Substitutions in a minibinder against UDP-3-O-acyl-N-acetylglucosamine deacetylase

A surface that mixes nonpolar patches, exposed backbone and charged side chains poses a chemical problem: a binder has to fit its shape while compensating the polar groups it strips of water. Such is the site considered here on UDP-3-O-acyl-N-acetylglucosamine deacetylase from Pseudomonadota, an enzyme of lipid A biosynthesis.

Target sequence: MIKQRTLKRIVQATGVGLHTGKKVTLTLRPAPANTGVIYRRTDLNPPVDFPADAKSVRDTMLCTCLVNEHDVRISTVEHLNAALAGLGIDNIVIEVNAPEIPIMDGSAAPFVYLLLDAGYRRVELRQEICSH

Starting minibinder, 78 residues: DDNYVRQQLKYAEALIAIGESKLSPEQFRTFLKRLKKFLKVLRKLIKKIKKAGNKEFYNEGRRQFKEFKAIQKRLLRQ

Predicted structure:
């Protein structure tokens, strides 16, 4: 039986975008089983989602951005992705009001602290990953 | 292949930050399981890097392995 995790509660943080130098608001939201990790740019109308599945997560962690089919991008995802993987957060919606994740101190540590502060909980998954 | 190695080394940096954090009992147990699993991966990765001759990646991988072993010992003695 595979147990997936998500956040216990919504958390927000504010930082500076490396490329824009502007204030960026990051909002992390719990999500149901089988959502995966979804980045969402809320500065666009309509907002744009960037799903990251298990295979794409490795490639995404080596690339500084996620790009969709229409060449829309979200940058500076590598440290948050590493923090999520390290803590085993499977399902999350990550909203930013900018084309980039805030740089913070340039490491994964601030995101680790933010995620630990939010806490995590298990969500039920019956069989899709654990098909034997 | 260099992309995979970079991903694993960034994951290692995140695990180090988690190991230096105050963890609840459940978070602690989860972290120890992930640390144990990752040490096996890192050991295999260091062997592959050595065969490929990438000295920079090899040195970093060895440094992280030693740091993780120290973290593991510290946490198990608490």
């Amino acid at each position: 039986m595979i147990k997936q995790r998500t956040l216990k509660r919504i958390v927000q943080a504010t930082g500076v975008g490396l490329h824009t130098g502007k204030k960026v608001t990051l909002t992390l939201r719990p999500a149901p089983a089988n959502t995966g990790v979804i980045y969402r740019r809320t500065d666009l109308n309509p907002p744009v989602d960037f799903p990251a599945d298990a295979k794409s997560v490795r490639d995404t962690m080596l690339c500084t951005c996620l790009v969709n089919e229409h060449d829309v991008r979200i940058s500076t995802v590598e440290h948050l992705n590493a923090a999520l993987a390290g803590l085993g957060i499977d399902n999350i919606v990550i909203e930013v009001n900018a084309p980039e994740i805030p740089i913070m101190d340039g490491s994964a540590a601030p995101f680790v602290y933010l995620l630990l502060d939010a806490g995590y909980r298990r969500v039920e998954l019956r069989q899709e990953i654990c098909s034997h | 292949d260099d992309n995979y190695v970079r991903q694993q080394l960034k994951y290692a940096e995140a695990l180090i930050a988690i190991g230096e954090s105050k963890l609840s009992p459940e978070q602690f147990r989860t972290f120890l399981k992930r640390l144990k699993k990752f040490l096996k991966v890192l050991r295999k990765l260091i062997k592959k890097i050595k065969k490929a001759g990438n000295k920079e990646f090899y040195n970093e991988g060895r440094r992280q392995f030693k740091e993780f072993k120290a973290i593991q010992k510290r946490l198990l003695r608490q």

All structures and binding effects described here are computed predictions, not measurements. Each mutant carries one substitution in the binder and is compared with the parent, the best design up to that point.

1. Q7N, in helix 1, is expected to hurt. The parent's glutamine only grazes target D59, yet with asparagine the binder cannot be placed reliably on the target. The amide is kept on a side chain one methylene shorter, so reach may matter, though so faint a contact does not explain the loss. Q7 stays.

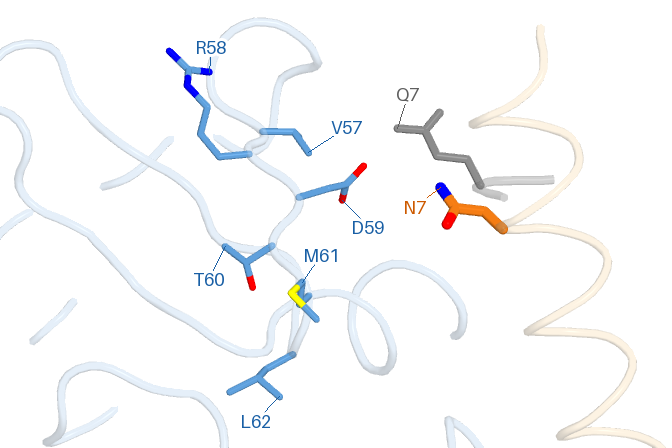
Q7N beside target D59, T60 and M61, with the old side chain in gray, the new one in orange and target residues in blue. The close-ups each come from a single predicted structure, whose polar contacts are dashed; the text goes by what most predictions agree on, which may be fewer bonds.

2. Q27E, in helix 2, has a neutral predicted effect. Glutamine rests against target Y120, and the similarly shaped glutamate does likewise. This contact seems to depend more on shape than on charge, and the parent is kept.

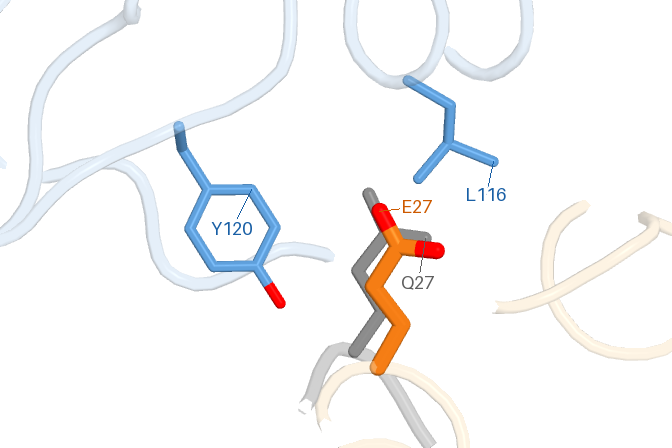
Q27E with target L116 and Y120.

3. For I18L, in helix 1, the predicted effect is negative. Isoleucine nestles against target G86, L87 and V112, whereas the leucine mutant has no dependable binding mode. The two residues match in size and are both nonpolar, which suggests that the position of the branch matters to the fit. I18 is retained.

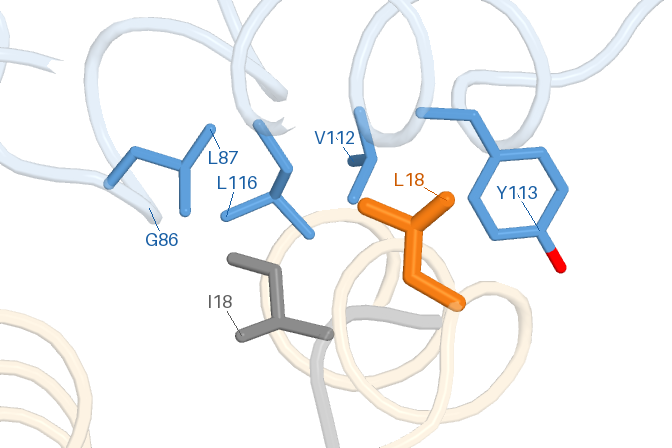
I18L laid onto the parent's pose, near target G86, L87 and V112.

4. F68L, in helix 3, is expected to help greatly. Neither phenylalanine nor leucine makes lasting contact with the target, so the interface offers no explanation. One possibility is that the smaller side chain lets the binder's own helices settle together better, and so present the binding face more favorably. This mutant becomes the parent.

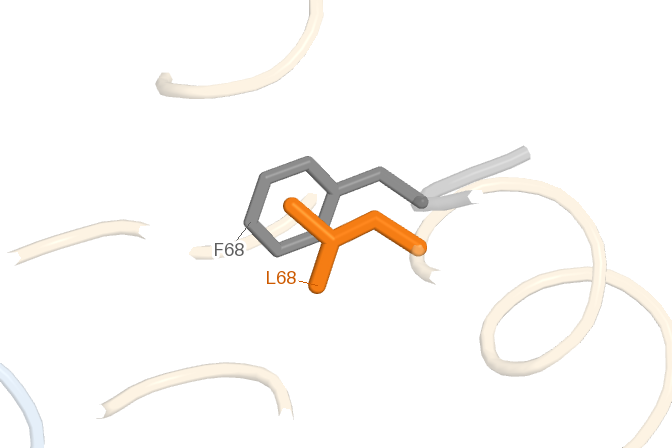
F68L in the binder, with no target residue near enough to be drawn.

5. A17R, in helix 1, has a strongly negative predicted effect. The alanine methyl lies against A109 and V112 on a target helix, and with arginine the complex is no longer modelled with confidence. A long, charged side chain probably finds neither room nor a partner on this close nonpolar surface. The parent keeps A17.

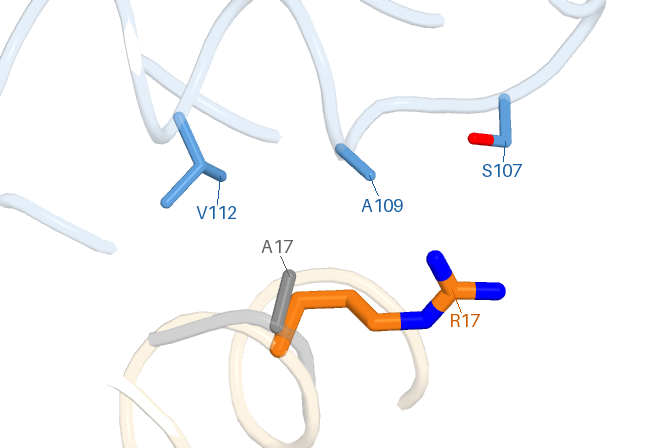
A17R with target S107, A109 and V112.

6. The predicted effect of T30D, in helix 2, is positive. Threonine forms a hydrogen bond with target R5, and aspartate turns that contact into a salt bridge. A carboxylate can accept hydrogen bonds from arginine while also complementing its charge, which likely accounts for the gain. T30D joins F68L in the parent.

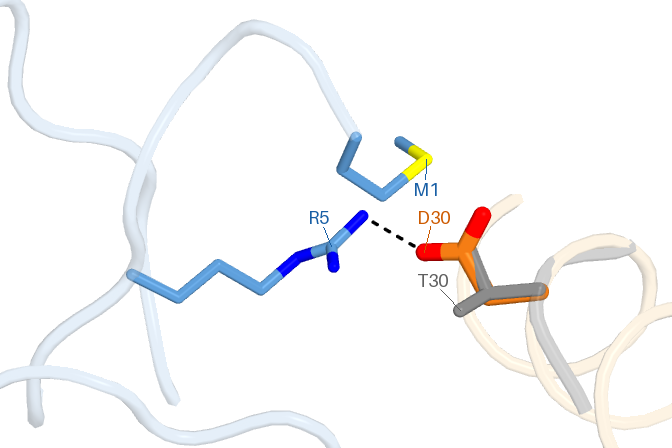
T30D with target M1 and R5.

7. E26D, in helix 2, is expected to make little difference. Both acids form a salt bridge with target R122. The flexible arginine can presumably meet the carboxylate at either length, and E26 remains in place.

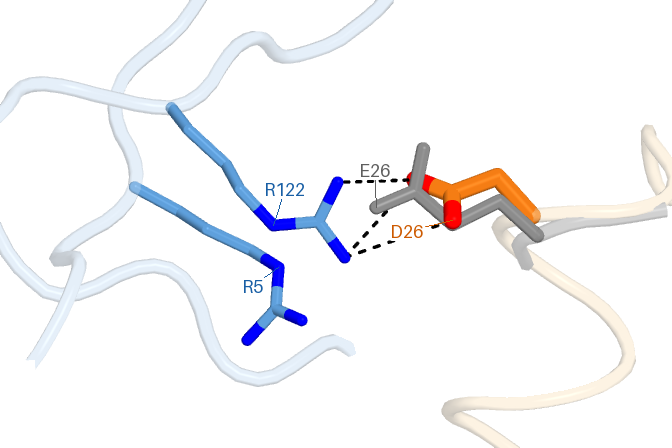
E26D near target R5 and R122.

8. I18H, in helix 1, is expected to hurt badly. Isoleucine's packing against target G86, L87 and V112 gives way to an uncertain placement of the whole binder. Histidine's flat, polar ring probably fits this patch poorly, and burying its nitrogens without hydrogen-bond partners would be costly. The substitution is dropped.

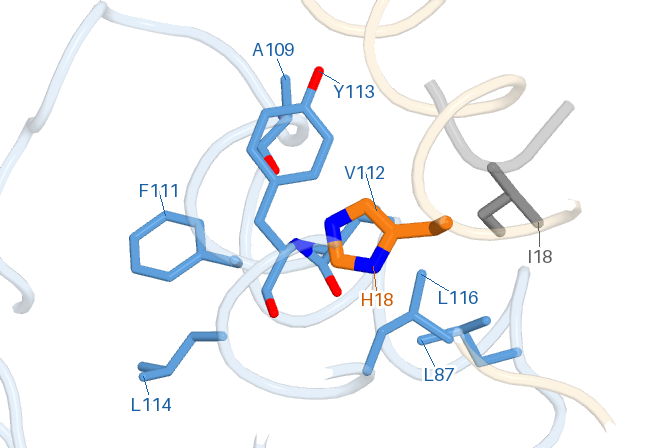
I18H laid onto the parent's pose, near target L87, V112 and L116.

9. With R34Q, in helix 2, the predicted effect is strongly negative. The parent's arginine sits close to target R5, an apparent repulsion. Glutamine removes that pairing and forms hydrogen bonds to the backbone of target G86 and A85. Both changes look favorable, so these contacts do not account for the outcome. R34 stays.

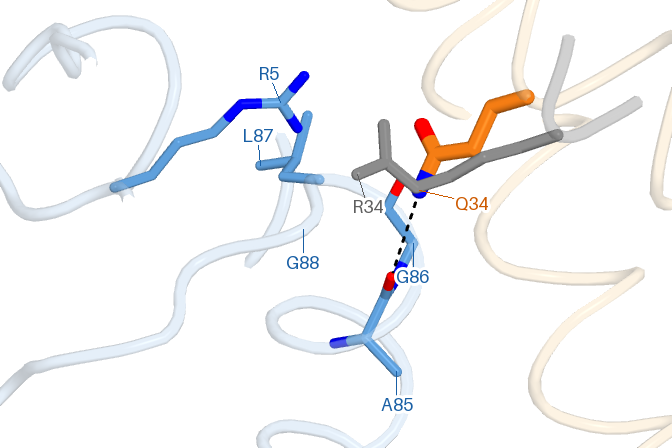
R34Q with target R5, A85 and G86.

10. R34H is expected to hurt severely. Histidine replaces the positive charge near target R5 with a mostly neutral ring that just brushes target A85 and G86. Elsewhere, binder Q27 gains a hydrogen bond to target Y120. Whatever arginine contributes, these changes apparently cannot replace it, and the parent stands.

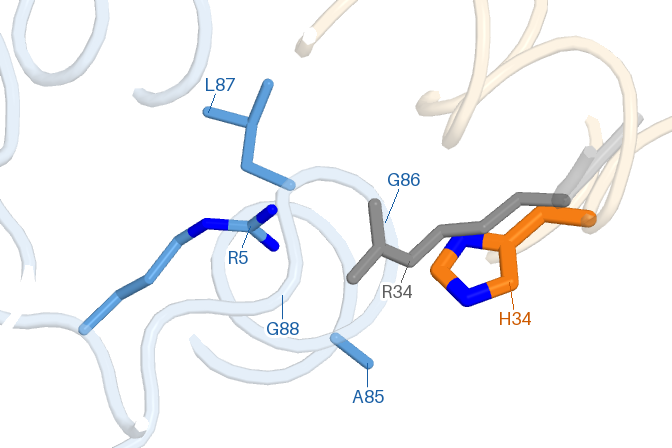
R34H beside target R5, A85 and G86.

11. L23V, in the loop between helices 1 and 2, has a negative predicted effect. Both side chains touch target L116, so the partner is the same. Valine is shorter and may cover less of that leucine's nonpolar surface. L23 is kept.

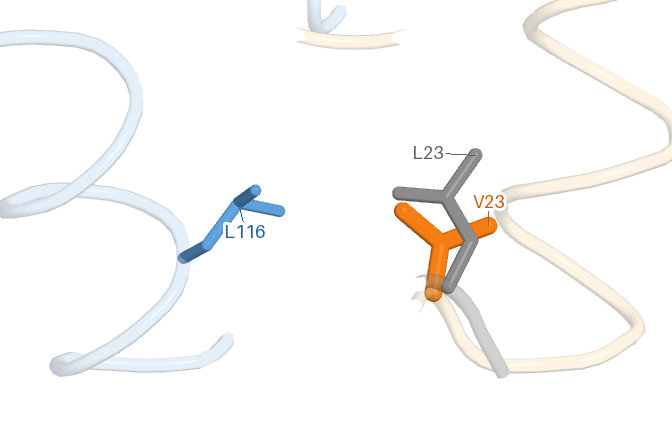
L23V with target L116.

12. For R34G, in helix 2, the predicted effect is large and negative. Removing the side chain ends the close approach to target R5 and leaves no persistent target contact here. Glycine may also loosen the helix, but that cannot be the general explanation at this position, since glutamine suits helices and fares poorly too. The parent is unchanged.

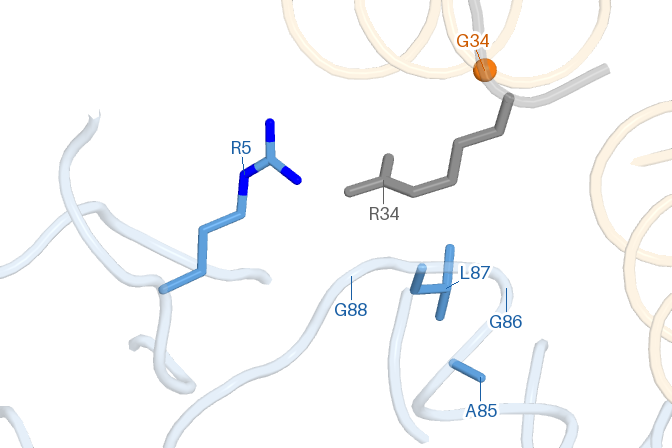
R34G near target R5 and the stretch from A85 to G88.

13. L15I, in helix 1, is expected to hurt. Leucine and isoleucine both lie against target G86, so no lost partner explains the result. Glycine offers only backbone to pack against, and a side chain branched nearer its base may fit that surface, or its own helix, less comfortably. L15 stays.

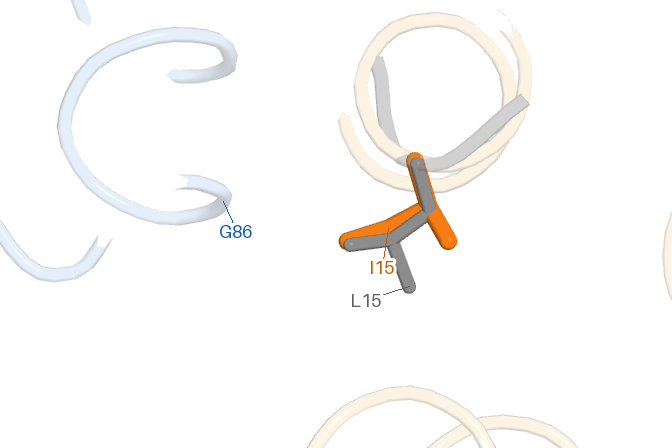
L15I with target G86.

14. N3H, near the start of helix 1, has an essentially neutral predicted effect. Asparagine touches target D59, and histidine keeps that contact while adding a hydrogen bond. Binder R6 also gains a salt bridge to the same aspartate. Competition from water may leave these extra polar contacts worth little, and N3 is retained.

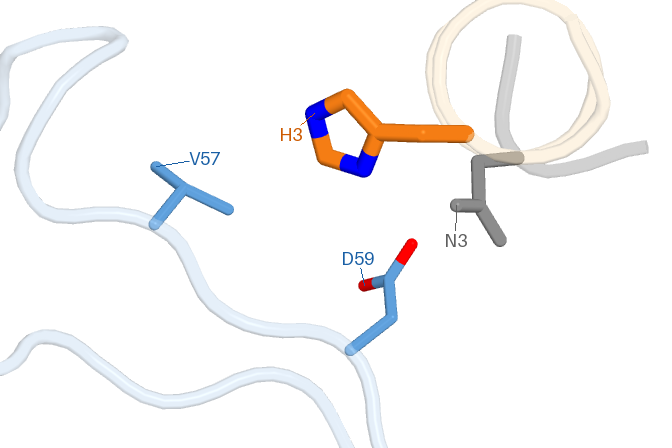
N3H beside target V57 and D59.

15. R34T, in helix 2, is expected to hurt, though less than the earlier substitutions here. Threonine removes the charge next to target R5 and makes no stable target contact of its own. Binder D30 gains a salt bridge with target R122, which may soften the loss. Arginine's advantage over all these replacements could lie within the binder, perhaps in pairing with D30 one helical turn away, but that is conjecture. R34 remains.

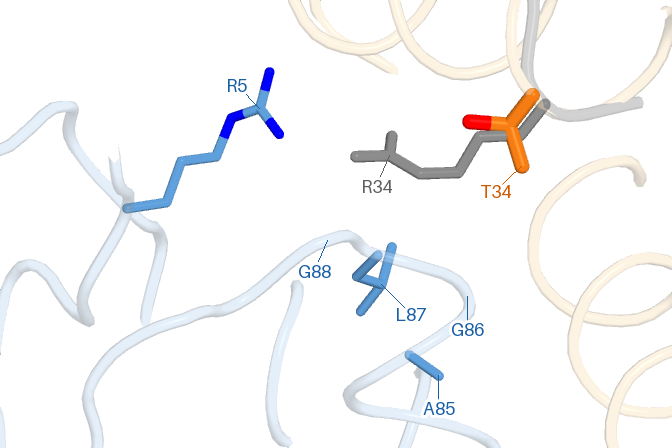
R34T with target R5, A85 and G86.

16. The predicted effect of I18T, in helix 1, is strongly negative. Of isoleucine's partners, target G86, L87 and V112, threonine keeps only L87. It branches at the same carbon but is smaller and more polar. Together with the leucine and histidine mutants, this suggests that the patch needs isoleucine's particular combination of shape and nonpolar bulk. The parent keeps I18.

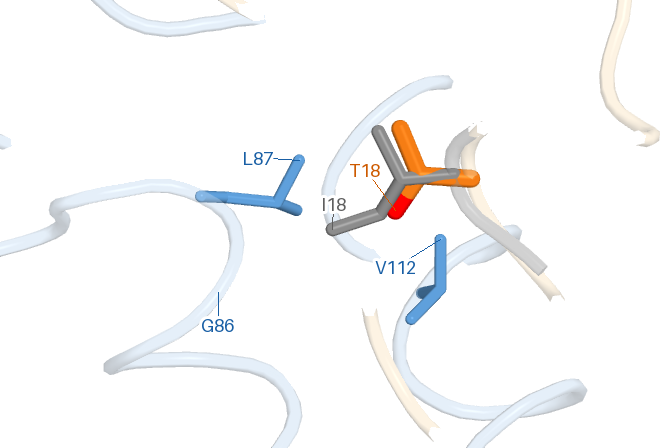
I18T with target G86, L87 and V112.

17. K10I, in helix 1, is expected to help a great deal. Lysine packs against target E78 and H79 without forming a salt bridge, and isoleucine keeps both partners. Binder R6 gains a salt bridge with target E78 and hydrogen bonds to the backbone of target M61 and L62, while binder L15 loses its contact with target G86. Plausibly, isoleucine supplies the packing without a charge to accommodate, and leaves target E78 open to the arginine. This mutant becomes the parent.

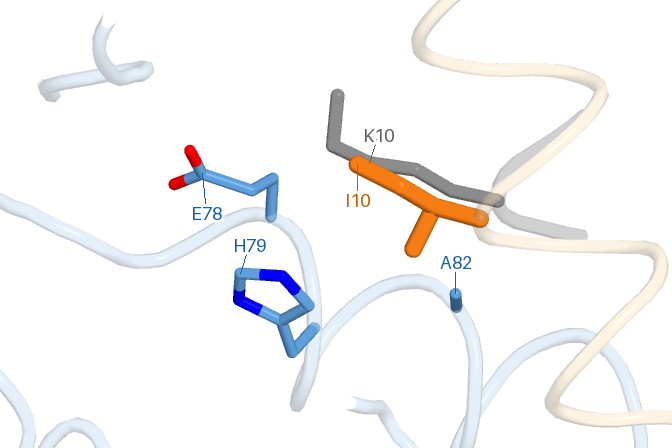
K10I with target E78, H79 and A82.

18. D2S, at the start of helix 1, is expected to leave binding about the same. Aspartate leans on target M61, whereas serine has no lasting target contact, and binder R6 loses its hydrogen bond to the backbone of that methionine. These contacts seem to contribute little on balance. D2 is kept.

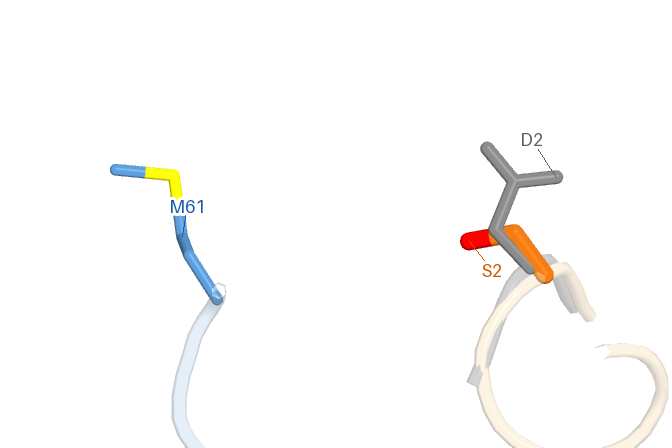
D2S beside target M61.

The best design overall is mutant 17, which carries F68L, T30D and K10I. It is predicted to be far better than the starting design, and its interface is modelled with confidence.

Final sequence: DDNYVRQQLIYAEALIAIGESKLSPEQFRDFLKRLKKFLKVLRKLIKKIKKAGNKEFYNEGRRQFKELKAIQKRLLRQ

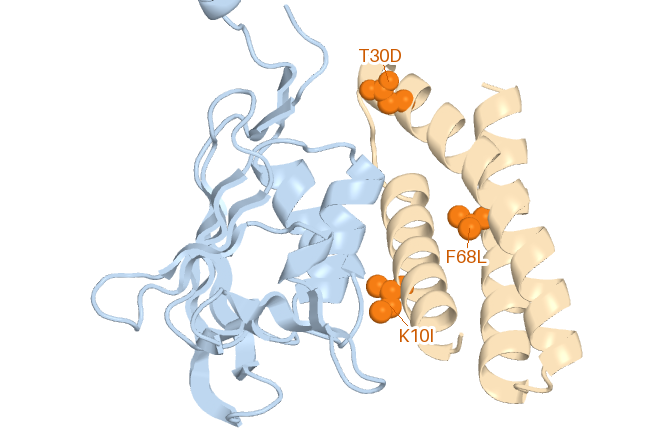
The whole final complex, with the target in pale blue, the binder in pale orange and the side chains changed by K10I, T30D and F68L as orange spheres.

Against this target, the predictions favor a closely fitted, largely nonpolar face on binder helix 1. Isoleucine is preferred to lysine at position 10, against target E78 and H79. Position 17 favors a small alanine over arginine against target A109, V112 and Y113, and position 18 favors isoleucine against target G86, L87 and V112. Binder Y11 and A14 complete this face, though neither is varied here. Leucine is preferred at position 23, against target L116, and outranks isoleucine at position 15, although its target contact there is absent from the final design.

Around that face, the predictions favor complementary charges. Aspartate at binder position 30 pairs with target R5, and either acid at position 26 reaches target R122. In the final model, binder R6 engages target E78 and the nearby loop backbone, and binder Q7 forms a hydrogen bond with target T64. Positions 2, 3 and 27 tolerate the substitutions tried. Leucine at 68 and arginine at 34 are both favored for reasons that their target contacts do not reveal.

The predictions argue against bulk and charge at position 17, polar or differently branched residues at 18, and shorter side chains at 7 and 23. They also argue against replacing binder R34 merely because it lies near a like charge.